User: The target is a DUF2383 domain-containing protein from Oscillospiraceae: MDQNTELLNFVHKNVKMGIDTIAHLLDIVDDDRFKVALMTQKEEYRNIADEAERMAGTDLGENGTMAKFSAYMMIEMKTIADQSPSHIAQMMIQGSTMGVVQATKHLKEQAGADEEVRALTQRLIETEQDNIETMKSFLGE

The starting design is a 92-residue minibinder: DEVEKLKEALVEKLEILKDIAEDVKDIIDQAEKVADLVAEGDSDDSDKIEEAIEELAEKVDEKQDDDNFILFFLLYLFVNHAKIILKMIKKQ

How does it sit?

Advisor: All structures and outcomes here are computed, not measured. The binder's first helix lies along target Lys68, Ala71, Tyr72, Ile75 and Thr79, with a salt bridge from binder Lys13 to target Glu76. Its fourth helix sets Phe69, Ile70, Phe73, Leu74, Tyr76 and Leu77 against a largely hydrophobic surface that includes target Met17, Phe69, Tyr72, Met73, Met91 and Met98.

User: The first step is D19W, where binder Asp19 rests against target Lys68. What happens?

Advisor: It is predicted to destabilize the complex. Tryptophan still meets that lysine, while binder Phe69 loses target Lys13. A bulky neutral ring probably suits the positive neighbour less than an acid does.

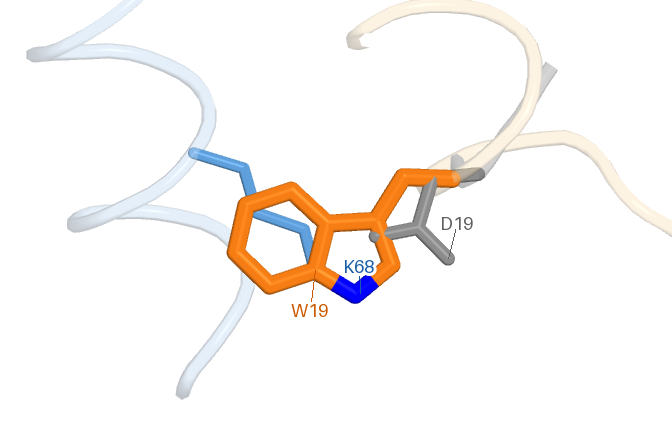
D19W beside target Lys68, with the old side chain gray, the new one orange and target residues blue. Here and below, any dashes link polar atoms that lie close in one sampled model; the discussion ignores those that don't recur across predictions.

User: And D1N, at the binder's tip, which has no lasting target contact?

Advisor: Predicted stability is about unchanged, so the starting design stays. Asparagine finds no partner either.

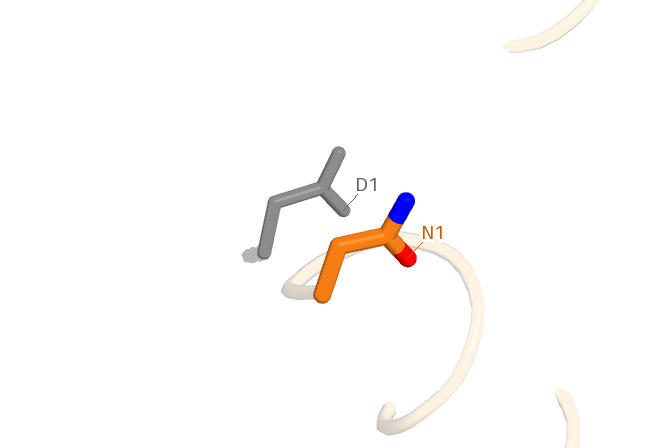
D1N, with no target residue close enough to draw.

User: What about Y76L? Binder Tyr76, on the fourth helix, touches target Gln94.

Advisor: The prediction is neutral, and the substitution is not kept. Leucine meets target Met98 instead, perhaps trading one modest contact for another.

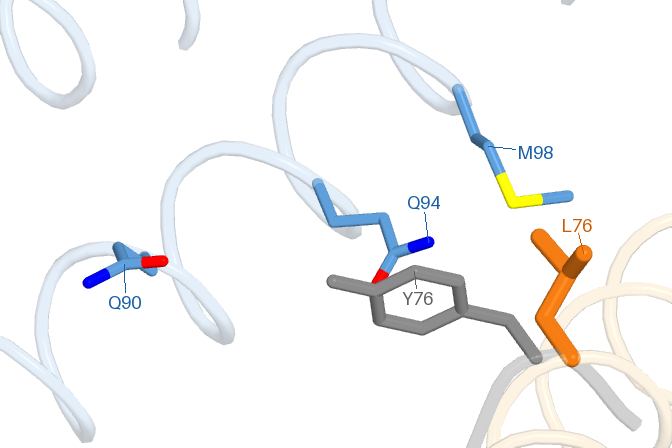
Y76L with target Gln90, Gln94 and Met98.

User: D1N+H81D pairs the tip substitution with one at binder His81, which grazes target Thr79.

Advisor: The pair is predicted neither to stabilize nor to destabilize the complex. The new aspartate sits near the like charge of target Glu76. Binder Lys13 stops packing against that glutamate, while binder Glu12 gains target Ile75, so gains and losses may cancel.

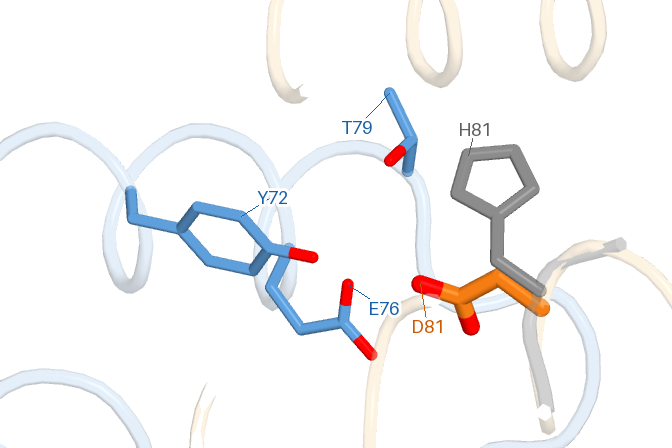
H81D with target Tyr72, Glu76 and Thr79.

User: How about K13R+L74I? Binder Lys13 lies against target Tyr72, Ile75 and its salt-bridge partner Glu76. Binder Leu74 touches target Phe69 and Tyr72, with a backbone hydrogen bond to the latter.

Advisor: Together they are predicted to destabilize the complex greatly, leaving no reliable pose to inspect. Arginine's broader head or isoleucine's branch near the backbone might fit poorly around target Tyr72, but neither can be singled out.

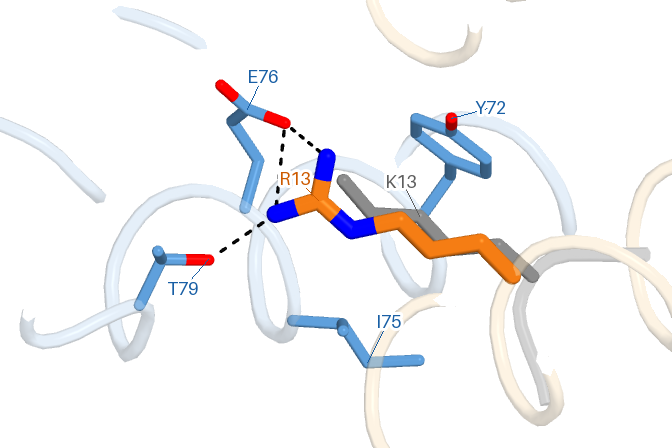
K13R with target Tyr72, Ile75, Glu76 and Thr79.

User: What of L6V+D67L? Binder Leu6, on the first helix, touches target Thr79, and binder Asp67, in a loop, brushes target Gln102.

Advisor: This step is predicted to stabilize the complex, giving the best design so far. Neither new residue holds a target contact. However, binder Asp65 gains a salt bridge to target Lys105, and binder Phe72 and Phe73 gain target Met98 and Met73 respectively, while binder Ile70 loses target Lys13. The binder may settle differently, though which substitution is responsible is unclear.

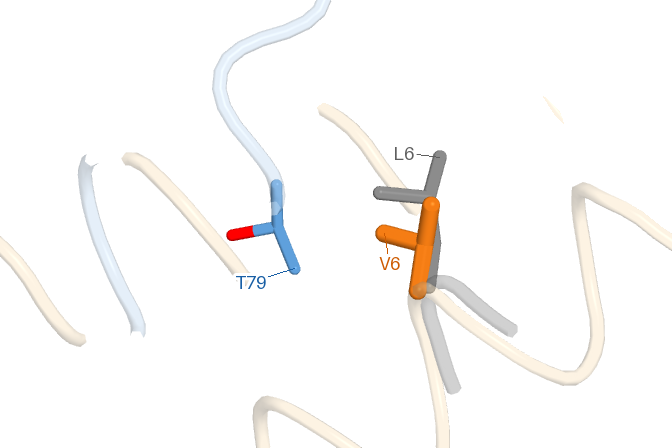
L6V beside target Thr79.

User: With those carried forward, what does I27V+E54D do? These sites, on the binder's second and third helices, make no regular target contact.

Advisor: It leaves predicted stability much the same and is set aside. Both conservative replacements stay off the interface.

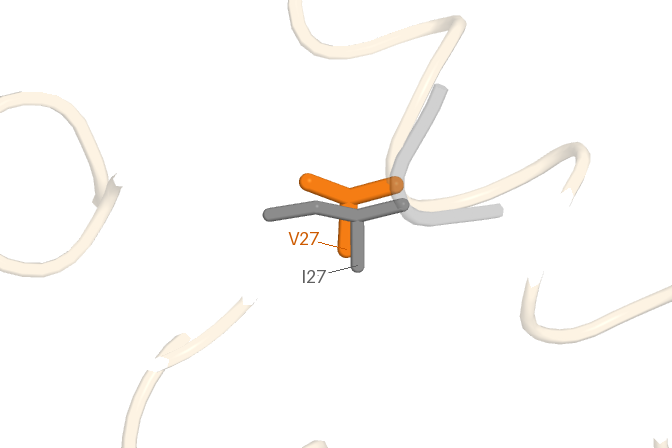
I27V, with no target residue within drawing range.

User: And K5E? Binder Lys5, on the first helix, has no consistent target partner.

Advisor: The charge reversal is predicted to destabilize the complex. Glutamate has no partner either, so contacts do not explain it. Extra negative charge may be unwelcome in this already acidic stretch.

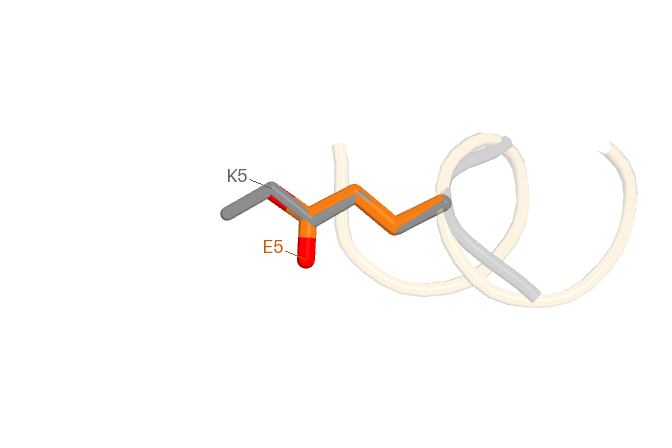
K5E, with no target residue nearby.

User: What about F69P? Binder Phe69 now nestles among target Phe10, Asn14, Met17, Met98, Gly99 and Gln102.

Advisor: Proline is predicted to destabilize the complex. It keeps only target Phe10 and Gln102, although binder Ile70 gains target Phe69. Its small ring probably cannot fill the space the aromatic ring occupies.

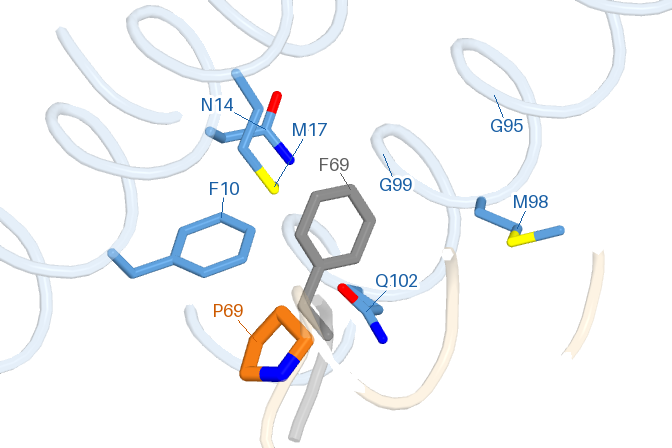
F69P among target Phe10, Asn14, Met17, Met98, Gly99 and Gln102.

User: And Q64P, where binder Gln64, on the third helix, skims target Gln102?

Advisor: A destabilized complex is predicted. The faint contact persists, so the cause may be internal: proline lacks the backbone amide hydrogen that helices use, and could distort this one beside binder Asp65.

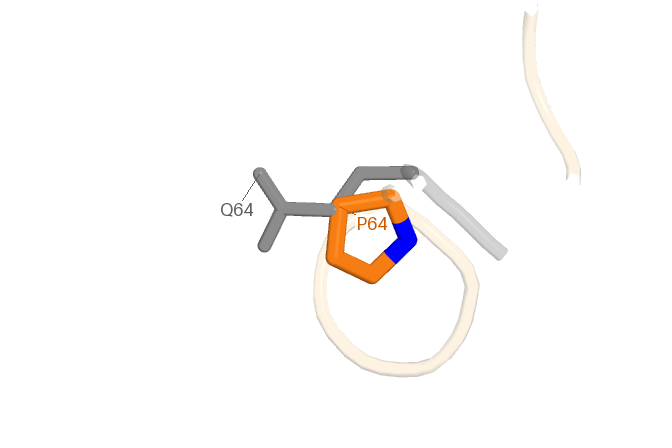
Q64P, with no target residue close enough to show.

User: What does H81S do, given binder His81's light contact with target Thr79?

Advisor: It is predicted to destabilize the complex. Serine grazes target Glu76, binder Ile70 gains target Phe69, and binder Phe78 gains a backbone hydrogen bond to target Tyr72. But binder Phe73 loses target Met73, and binder Leu77 loses target Glu76 and Met91. Since aspartate is tolerated here in an earlier step, this looser packing seems a likelier cause than a need for histidine.

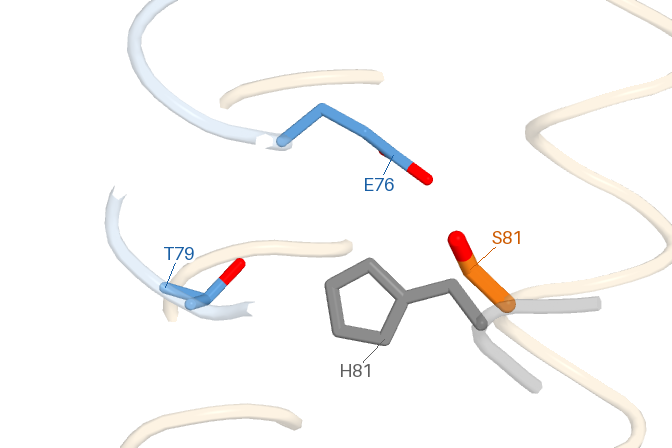
H81S with target Glu76 and Thr79.

User: Consider L17A+Y76Q. Binder Leu17 leans on target Tyr72, and binder Tyr76 now touches target Gln94 and Met98.

Advisor: The pair is predicted to destabilize the complex severely. Alanine hardly reaches target Tyr72, and glutamine holds no contact. Binder Lys13 and Leu77 lose packing against target Glu76 and Met91 respectively, though binder Glu12 gains target Ile75. Reduced hydrophobic cover on both helices is the likely cost, with each substitution's share unknown.

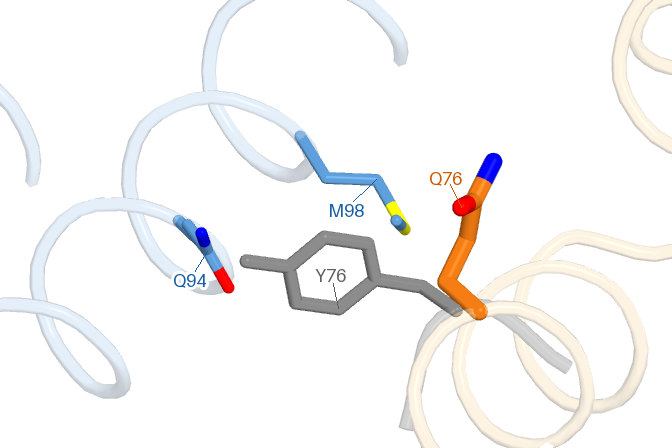
Y76Q with target Gln94 and Met98.

User: What about K13Y alone, replacing the binder lysine that spans target Tyr72, Ile75 and Glu76?

Advisor: Tyrosine is predicted to destabilize the complex greatly, and no trustworthy pose emerges. It cannot form the salt bridge, and its rigid ring may not fit where the flexible lysine does.

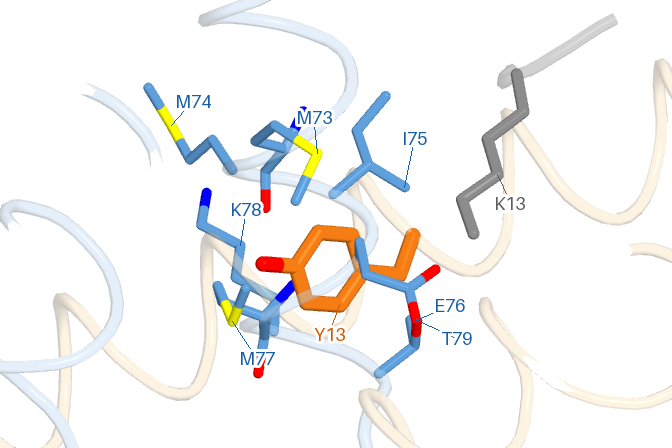
K13Y laid onto the earlier design's pose, with target residues Met73 through Thr79.

User: And E2K? Binder Glu2, early in the first helix, has no lasting target contact.

Advisor: This reversal is predicted to stabilize the complex and joins the best design so far. Lysine makes no steady contact itself, though binder Ile70 regains target Lys13. A better charge balance is possible, consistent with K5E, but the contacts establish no cause.

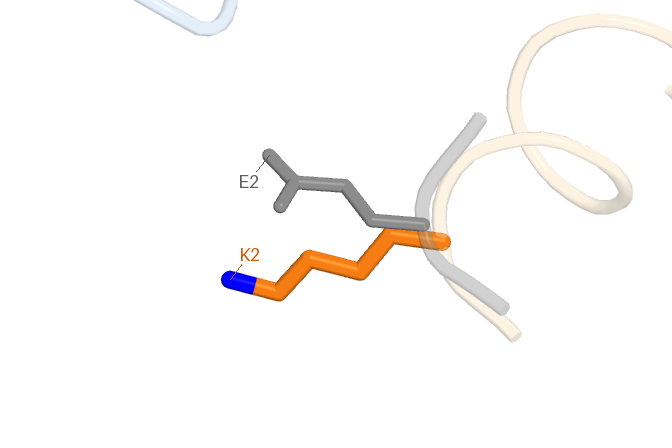
E2K, with no target residue in range.

User: From there, what does D19E+F69P do? Binder Asp19 touches target Lys68, and binder Phe69 touches target Asn14, Met17, Met98, Gly99 and Gln102.

Advisor: The combination is predicted to destabilize the complex. Glutamate forms a salt bridge with target Lys68, but proline retains only target Gln102. Given how F69P fares alone, the missing aromatic ring probably dominates.

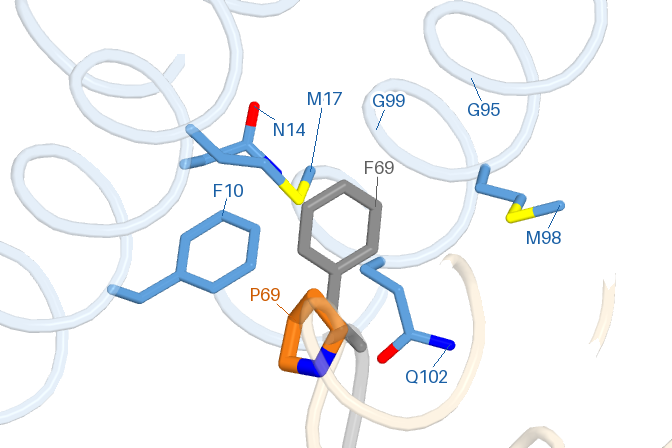
F69P with target residues including Asn14, Met17, Met98 and Gln102.

User: And E8D+D19E? On the binder's first helix, Glu8 has no regular partner, while Asp19 meets target Lys68.

Advisor: No appreciable change in stability is predicted. Binder Asp8 stays free, binder Glu19 touches target Lys68 without a salt bridge, and binder Ile70 loses target Lys13. Either acid appears acceptable at position 19.

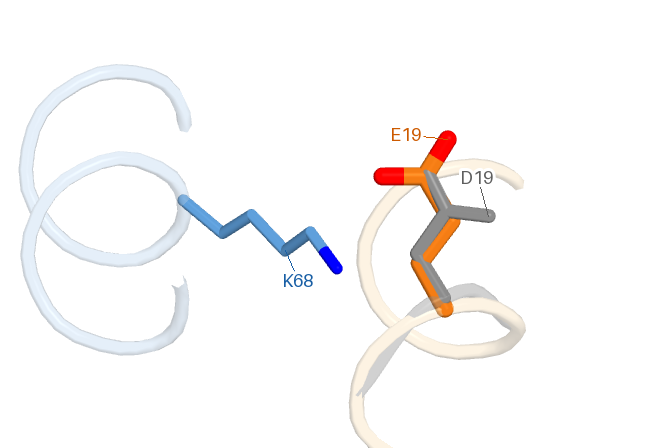
D19E beside target Lys68.

User: Which design comes out best overall?

Advisor: The one carrying E2K+L6V+D67L, which together are predicted to stabilize the complex greatly relative to the start: DKVEKVKEALVEKLEILKDIAEDVKDIIDQAEKVADLVAEGDSDDSDKIEEAIEELAEKVDEKQDDLNFILFFLLYLFVNHAKIILKMIKKQ

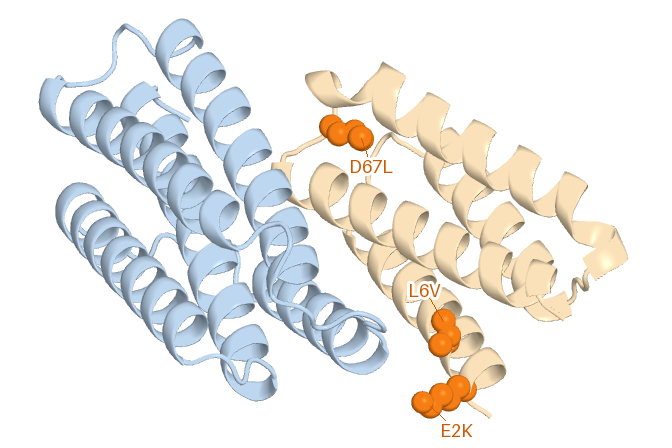
The final complex, with the target pale blue, the binder pale orange and the changed side chains as orange spheres.

User: What does this target want from a binder?

Advisor: The predictions favor large hydrophobic side chains on the binder's fourth helix: Phe69 between target Met17, Met98 and Gln102, Phe72 and Phe73 against target Met98, and Leu74 and Leu77 around target Tyr72. Binder position 76 accepts tyrosine or leucine. On the first helix, they favor Lys13 paired with target Glu76, Ile16 and Leu17 against target Tyr72, and an acid at 19 beside target Lys68. Binder Asp65 adds a salt bridge to target Lys105.

Outside the direct contacts, they favor lysines at binder positions 2 and 5, and Val6 together with Leu67. They disfavor proline at binder positions 64 and 69, tyrosine at 13, tryptophan at 19, serine at 81, and the pairs K13R+L74I and L17A+Y76Q.